# Editing an antibody Fv against an ArsR-family regulator

The target was a regulatory protein from Pseudomonadota, a member of the ArsR family of bacterial transcription regulators.

Target sequence: MSEKTTHPSVEEIELSAVLAALVDAKRRYIVQEFLKLEKGTERHCSAFNLNLSKATTSHHFRKLREAGLISQTDLGNRSVATLRYDDIEQRFPGLLALIANEDNDGVTS

Starting antibody Fv: VH: QVQLKESGPGILQPSQTLSLTCSFSGFSLATDVGGVSWIRQPSGKGLEWLAHIWLSDNTYYNPSLKSRLKISKDTSNNQVFLKITSVDTADTATYYCVQTHYDYWGQGTSVTVSS VL: DIVLTQSPGSLAVSLGQRATISCRASESVNGLLVPYLHWYQQKPGQPPKLLIYRASDRASGIPDRFSGSGSRTDFTLTINPVEADDVATYYCQQSHERPPTFGAGTKLEIK

A model of the two together, with the target as the first chain:
Amino acid sequence: MSEKTTHPSVEEIELSAVLAALVDAKRRYIVQEFLKLEKGTERHCSAFNLNLSKATTSHHFRKLREAGLISQTDLGNRSVATLRYDDIEQRFPGLLALIANEDNDGVTS
Amino acid sequence: QVQLKESGPGILQPSQTLSLTCSFSGFSLATDVGGVSWIRQPSGKGLEWLAHIWLSDNTYYNPSLKSRLKISKDTSNNQVFLKITSVDTADTATYYCVQTHYDYWGQGTSVTVSS
Amino acid sequence: DIVLTQSPGSLAVSLGQRATISCRASESVNGLLVPYLHWYQQKPGQPPKLLIYRASDRASGIPDRFSGSGSRTDFTLTINPVEADDVATYYCQQSHERPPTFGAGTKLEIK
């Protein structure tokens, strides 16, 4: 019996959960990186150059997924994620634009 | 180095199903490539996007053709497939497979639907 | 669907001169950070080759004589100076919304 990765429905996405997930600068950086890509683009969760352990990286992606910011698919030994752009814009118009405009240079390295 | 190669039937009759295969080398679909698109080009004409498949099996289709298109993949063999049902002479074109974000195109395979 | 209108349909330019190709989108192709407008070169019998992505960024190995500019709905590809190897058809493409769409092409010839 495989464990299913769960995501909140659009209607279940709550502002407080989204804001809590976005407190962390590395999670905002992940969102910014997705915002440079076409909507619906999928990336391996390991492709974000976070310079973190696998466990810490998995933690950040889980927080984003549980808040409803990303959709994540488990492929066995790896995961792919995509930004839930339309869902977040539907629930919180303008939030992604605020994140996009943040200077986050200190997160990469 | 990334390479994509299309293969197909060359010539079909109207109403048949066109089956196309995109084979990859120089990368692994399972680990390196996020997605593959199919794009076609009738001789001397412009380009039309048909379908896309992501590694997650999320698929997207051109709405104008969606009822006739089926994209799928075989990750272990580094292959992506496109089927177009009920072909007509308007489906005569060169068909390309293209890696996501567009730097790598196959050489194309010519398909003619003869009346 | 976002319609891309290229002009001119064809042009002839003397070697060493400037070629300018326009692409106009029926609606904005800007994302929050980047425009999703790209340029391709296609020579007969070959697949398209990416020249410029995100309106102004040159793809790997593309010489500086190719440049792109524009935002929202109005975009320009500039080739300066034009060389014999540039005889091709040029396409713009948007990836802002699905389906991604292409312009009808601009054929460049040497005068």
């Amino acid at each position: 019996m495989s464990e299913k990765t769960t995501h909140p429905s659009v209607e279940e996405i709550e502002l407080s959960a989204v804001l809590a997930a976005l407190v962390d600068a590395k999670r905002r950086y992940i969102v910014q990186e997705f915002l440079k890509l076409e909507k619906g683009t999928e990336r391996h969760c390991s492709a974000f150059n976070l310079n973190l352990s696998k466990a810490t990286t998995s933690h950040h992606f889980r927080k984003l997924r549980e808040a409803g910011l990303i959709s994540q698919t488990d492929l066995g030994n790896r995961s792919v994620a995509t930004l839930r752009y339309d869902d977040i814009e539907q629930r919180f118009p303008g939030l992604l634009a605020l994140i996009a405009n943040e200077d986050n240079d200190g997160v990469t390295s | 180095q990334v390479q994509l190669k299309e293969s197909g039937p060359g010539i079909l009759q109207p109403s048949q199903t066109l089956s196309l295969t995109c084979s990859f080398s120089g990368f692994s679909l399972a680990t390196d490539v996020g997605g593959v698109s199919w794009i076609r080009q009738p001789s001397g004409k412009g380009l039309e996007w048909l379908a896309h498949i992501w590694l997650s099996d999320n698929t997207y289709y051109n709405p104008s053709l969606k009822s006739r298109l089926k994209i799928s993949k075989d990750t272990s063999n580094n292959q992506v497939f496109l089927k177009i049902t009920s072909v007509d002479t308007a489906d005569t074109a060169t068909y390309y497979c293209v890696q996501t974000h567009y730097d790598y195109w196959g050489q194309g395979t010519s398909v003619t639907v003869s009346s | 669907d976002i319609v891309l209108t290229q002009s001119p349909g064809s042009l002839a330019v003397s070697l060493g001169q400037r070629a300018t190709i326009s692409c106009r989108a029926s609606e904005s192709v800007n994302g929050l950070l980047v425009p999703y407008l790209h340029w391709y070169q296609q020579k007969p019998g070959q697949p398209p080759k990416l020249l410029i992505y995100r309106a102004s960024d040159r793809a790997s190995g593309i010489p500086d004589r190719f440049s792109g500019s524009g935002s929202r709905t109005d975009f320009t590809l500039t080739i300066n100076p034009v060389e014999a190897d540039d005889v091709a058809t040029y396409y713009c493409q948007q990836s802002h919304e699905r389906p991604p769409t292409f312009g009808a092409g601009t054929k460049l010839e040497i005068k």

The site centred on a target loop running from L37 to H44. On one side lay a largely hydrophobic helical patch around L35, L96, A97 and A100, which faced the light chain. On the other lay T73 and L75, which faced the heavy chain.

Binder residues carry H: or L: for the heavy or light chain, and target residues have no prefix. Numbering is sequential along each chain and follows no antibody scheme. Every structure and binding effect described here was predicted by computer, not measured in a lab. Each trial was compared with the parent, meaning the best design up to that point.

## Around the acidic residues and the helical patch

The first trial, H:N58S, ranked lower than the starting design. The asparagine in CDR-H2 had made a hydrogen bond to E42, whereas serine only grazed that residue. L:R98 also lost its hydrogen bond to the K39 backbone. Serine was probably too short to reach the carboxylate from this position.

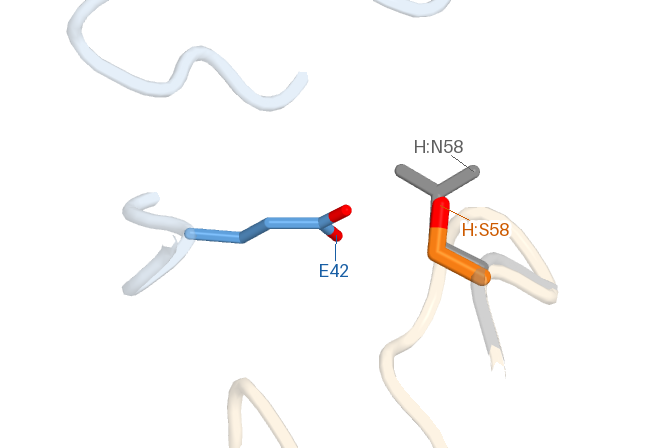
H:N58S beside E42, with the old side chain in gray, the new one in orange and target residues in blue. Dashes in these pictures mark polar contacts in a single prediction; the description keeps to bonds found in a majority of the models.

L:L33F, in CDR-L1, also ranked lower. Phenylalanine packed against L35, K36 and A100 just as leucine had, and H:V33 gained contact with R43. These contacts did not explain the drop, though a flat, bulky ring may have fitted the patch less well than an aliphatic side chain.

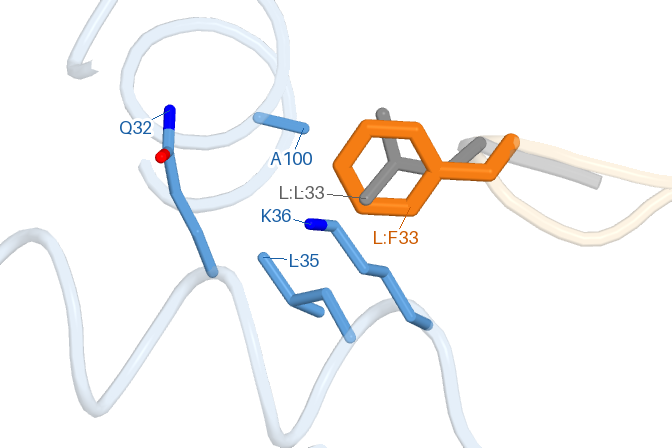
L:L33F with Q32, L35, K36 and A100.

With L:S95Q in CDR-L3, the design ranked lower. Serine had both rested against E38 and hydrogen-bonded to it, and glutamine kept only the packing. An amide can donate to a carboxylate, but the longer side chain apparently could not place its donor where the hydroxyl had been.

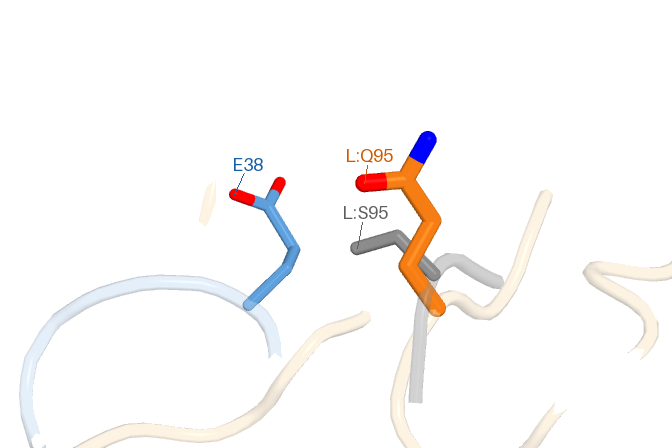
L:S95Q next to E38.

## CDR-H1 near H44

H:D32A ranked far lower, and the complex no longer had a reliable predicted arrangement. The aspartate had only brushed H44, so its direct contacts did not account for so large an effect. It may have helped hold CDR-H1 in shape or supplied a useful negative charge.

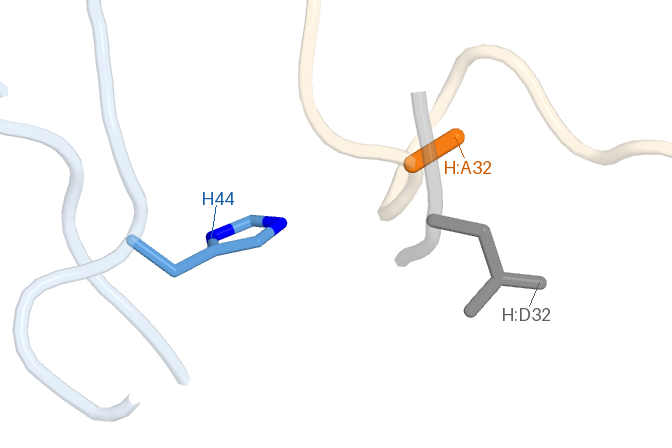
H:D32A with H44.

Two positions away, H:A30L ranked about level with the parent and was not kept. Alanine had skimmed H44, and leucine skimmed both H44 and L75, while the hydrogen bond from L:R98 to the K39 backbone disappeared. The added hydrophobic bulk seemed to sit too far out at the rim to be usefully buried.

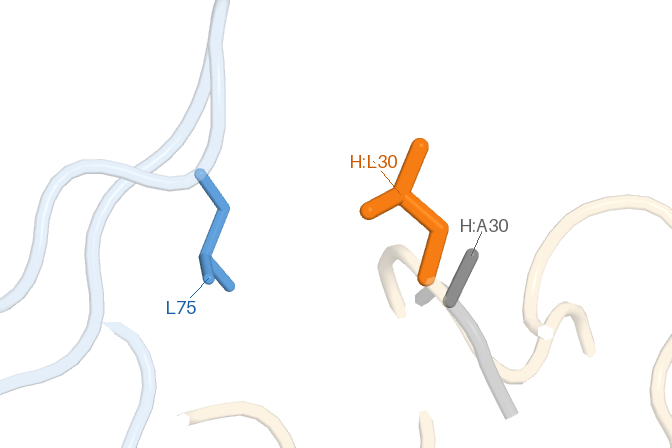
H:A30L near L75.

## Along the helix and the central loop

L:L33I ranked higher and became the new parent. Isoleucine kept leucine's contacts with L35, K36 and A100 and also reached Q32. Nearby, L:V34 and L:Y36 now packed on K36, although H:T31 lost its backbone hydrogen bond to H44. Isoleucine is the same size as leucine but branches closer to the backbone, which may have seated CDR-L1 more snugly on the helix. Together with the phenylalanine result, this suggested that shape mattered more here than bulk.

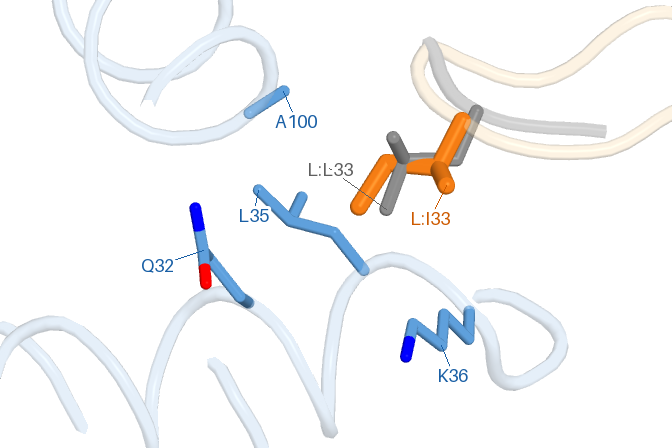
L:L33I with Q32, L35, K36 and A100.

On this parent, H:N58Y ranked far lower. Tyrosine lost the hydrogen bond to E42 and found no lasting contact of its own, and the return of the bond between H:T31 and H44 did not compensate. With both a smaller and a larger residue failing to keep the E42 bond, the position appeared to need asparagine's particular reach.

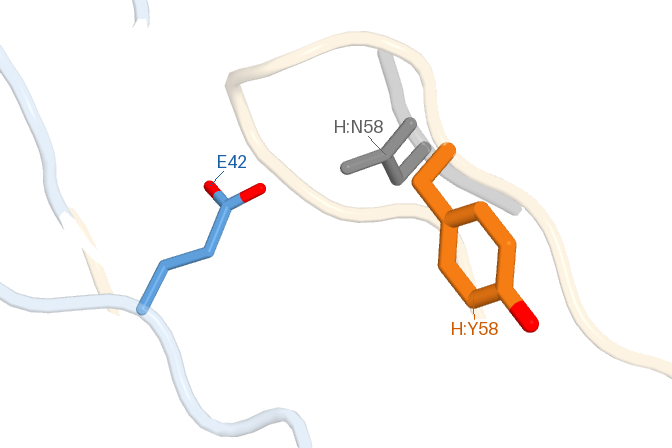
H:N58Y beside E42.

The next trial, L:Y36I in CDR-L1, ranked below the parent. Tyrosine had lain against K36, L37 and E38 and hydrogen-bonded to the backbone of L35 and L37. Isoleucine touched only E38. The ring's broad packing and the hydroxyl's bonds went together, so this trial alone could not say which mattered.

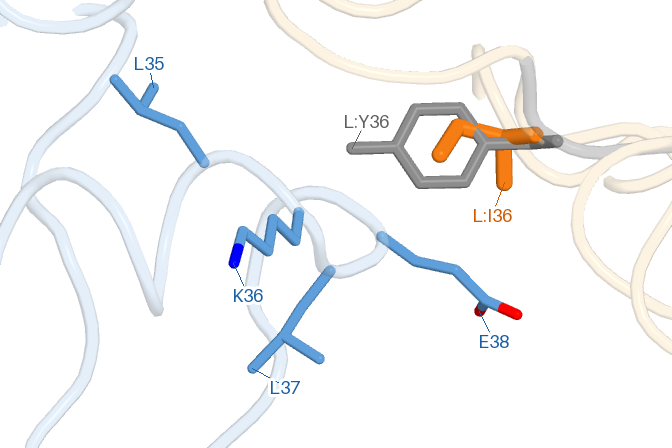
L:Y36I with L35, K36, L37 and E38.

H:V33Q left the ranking essentially unchanged, and the valine stayed. This CDR-H1 residue had packed on R43 and H44 in the parent. Glutamine kept only R43, while H:T31 regained its backbone hydrogen bond to H44. The loss and the gain may have offset each other.

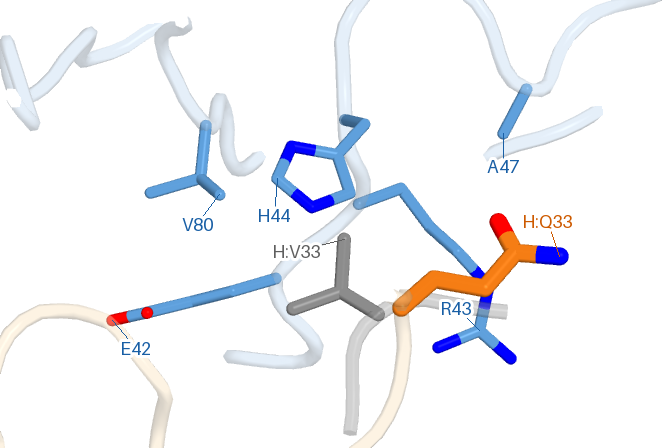
H:V33Q among E42, R43, H44, A47 and V80.

For L:Y36Q, the ranking was lower. Glutamine made a hydrogen bond to the K36 backbone in place of tyrosine's bonds to L35 and L37, but it gave up the packing along K36, L37 and E38. L:S95 also lost its hydrogen bond to E38. A flexible polar side chain seemed a poor substitute for the ring, even when it found a backbone partner.

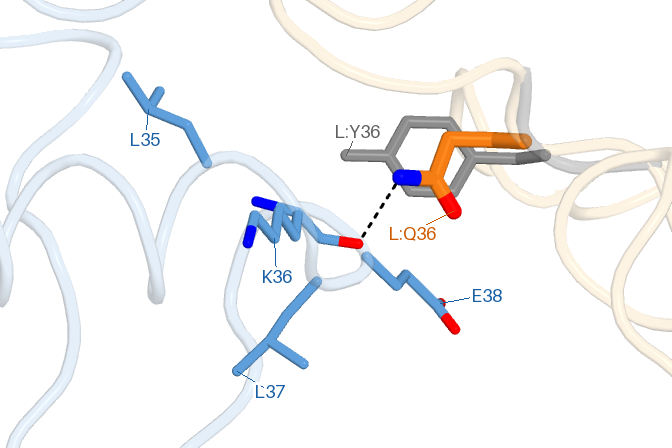
L:Y36Q with L35, K36, L37 and E38.

## The heavy chain facing G40 to R43

H:D32F ranked far lower. In the current parent, the aspartate packed against R43 and formed a salt bridge with it. Phenylalanine held no stable contact with the target, and the binder shifted on the site. A neutral ring could not replace the charge pairing and may also have disturbed the loop.

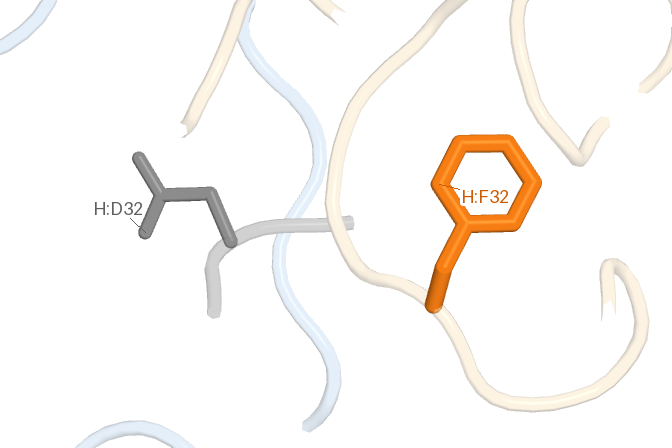
H:D32F, with the old binder laid onto the new pose and no target residue near enough to draw.

H:D32Y ranked lower too, though less severely. Tyrosine likewise gave up the R43 salt bridge and made no persistent target contact, so the contacts did not explain why it fared better than phenylalanine. Alanine had been costly even in a parent without that bridge, which suggested that the aspartate did more than pair with R43.

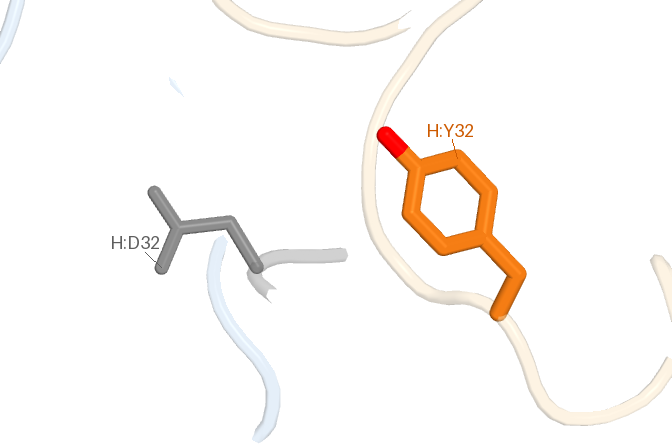
H:D32Y, with the old binder overlaid on the new pose and no target residue within drawing range.

In CDR-H2, H:W54R ranked far below the parent. Tryptophan had packed on T41 and E42. Arginine touched G40 and E42 and hydrogen-bonded to the G40 backbone, but the T41 contact was lost, as was the bond from H:N58 to E42. A positive charge near a glutamate looks attractive, yet the broad, rigid indole probably covered this loop better and helped keep its neighbour in position.

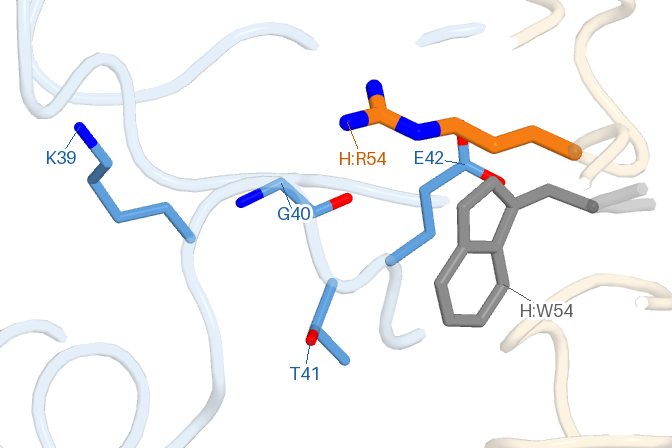
H:W54R with K39, G40, T41 and E42.

H:S56K also ranked far lower, leaving no dependable model of the complex. Serine had hydrogen-bonded to E42 while sitting against T73. The space between that loop and strand probably had room for a hydroxyl but not for a long lysine, despite the favorable charge.

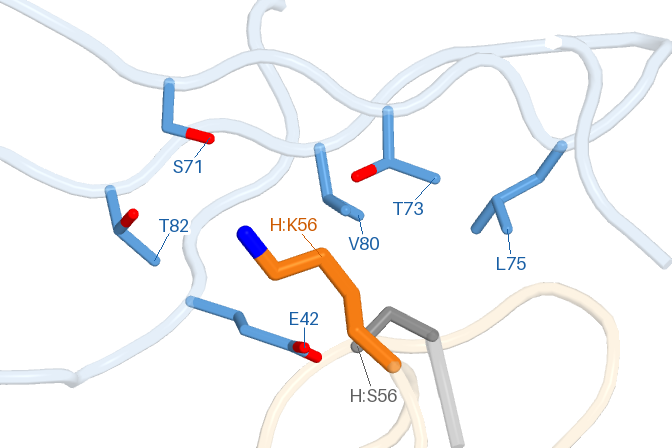
H:S56K among E42, S71, T73, L75, V80 and T82.

## The light chain around K36

With L:R54A in CDR-L2, the design ranked far lower. Arginine had packed on K36 and hydrogen-bonded to its backbone, whereas alanine made no consistent contact. The binder moved, L:I33 lost Q32, and both L:V34 and L:Y36 came off K36. The arginine thus appeared to anchor the neighbouring CDR-L1 contacts as well. Its partner was the backbone at the end of a helix, where free carbonyls often welcome a positively charged donor.

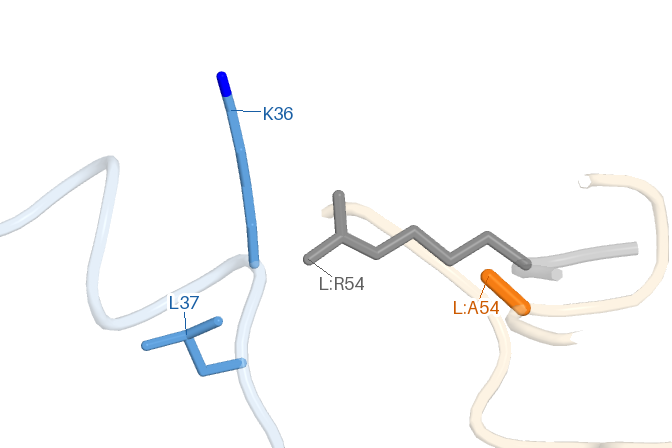
L:R54A near K36 and L37.

L:Y36F ranked higher and was carried forward as the parent. Phenylalanine kept the packing on K36, L37 and E38 but, having no hydroxyl, lost the backbone hydrogen bonds to L35 and L37. Set beside isoleucine and glutamine, this pointed to the aromatic ring as the useful part of tyrosine. The hydroxyl's bonds may not have repaid the cost of stripping water from it.

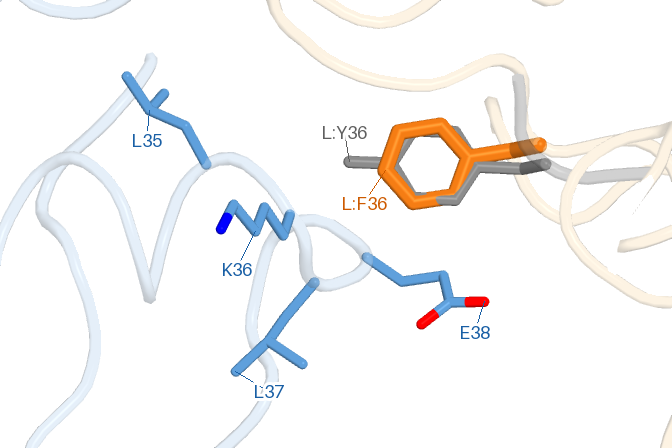
L:Y36F with L35, K36, L37 and E38.

L:R54K ranked about the same as the new parent, so arginine was retained. Lysine preserved the hydrogen bond to the K36 backbone but not the packing on that residue. Given the alanine result, a long, positively charged donor seemed to be what counted, and the guanidinium group itself appeared dispensable.

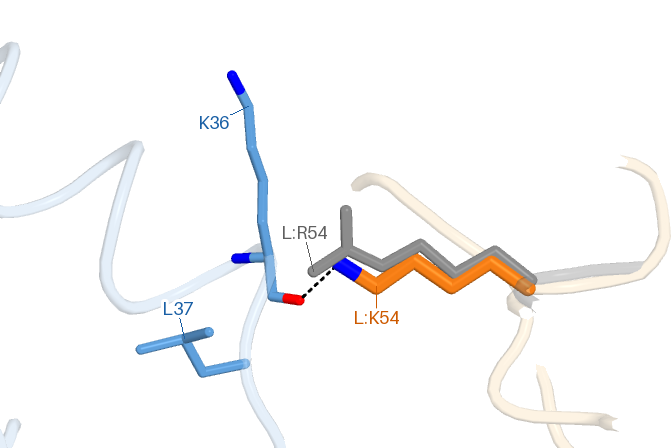
L:R54K near K36 and L37.

## The whole interface

The best design overall was L:L33I/L:Y36F. It ranked far higher than the start and had a confidently predicted interface.

Final sequence: VH: QVQLKESGPGILQPSQTLSLTCSFSGFSLATDVGGVSWIRQPSGKGLEWLAHIWLSDNTYYNPSLKSRLKISKDTSNNQVFLKITSVDTADTATYYCVQTHYDYWGQGTSVTVSS VL: DIVLTQSPGSLAVSLGQRATISCRASESVNGLIVPFLHWYQQKPGQPPKLLIYRASDRASGIPDRFSGSGSRTDFTLTINPVEADDVATYYCQQSHERPPTFGAGTKLEIK

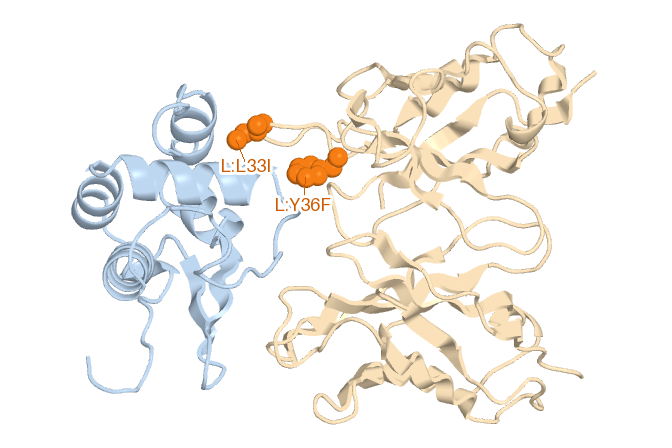
The final complex, with the target in pale blue, the binder in pale orange and the side chains that differ from the start as orange spheres.

Against the target's helical patch and the start of its loop, the predictions favored well-shaped hydrophobic side chains. Isoleucine suited L:33, covering Q32, L35, K36 and A100, where phenylalanine did worse. L:36 needed an aromatic ring along K36 to E38 and did best without a hydroxyl. Beside them, L:54 needed a long donor for the K36 backbone, either arginine or lysine.

At the target's glutamates, the predictions favored compact hydrogen-bonding residues: L:S95 for E38, and H:S56 and H:N58 for E42, with H:W54 covering G40 to E42. Aspartate at H:32 was preferred to every replacement tried, even though it was not among the final model's main contacts. H:30 and H:33 tolerated the edits tried without benefit.

Other contacts in the final model were never edited, so their importance remained untested. These included L:L32 on L35, Y85, L96 and A97, H:L55 on L75, and the hydrogen bonds from H:H101 to R43, H:T31 to R78 and L:R98 to K39.

For predicted binding, the things to avoid were long basic residues at H:54 or H:56 despite the nearby E42, resizing the polar residues that met the glutamates, removing the ring at L:36, cutting L:54 back to alanine, and replacing H:D32 because it looked peripheral.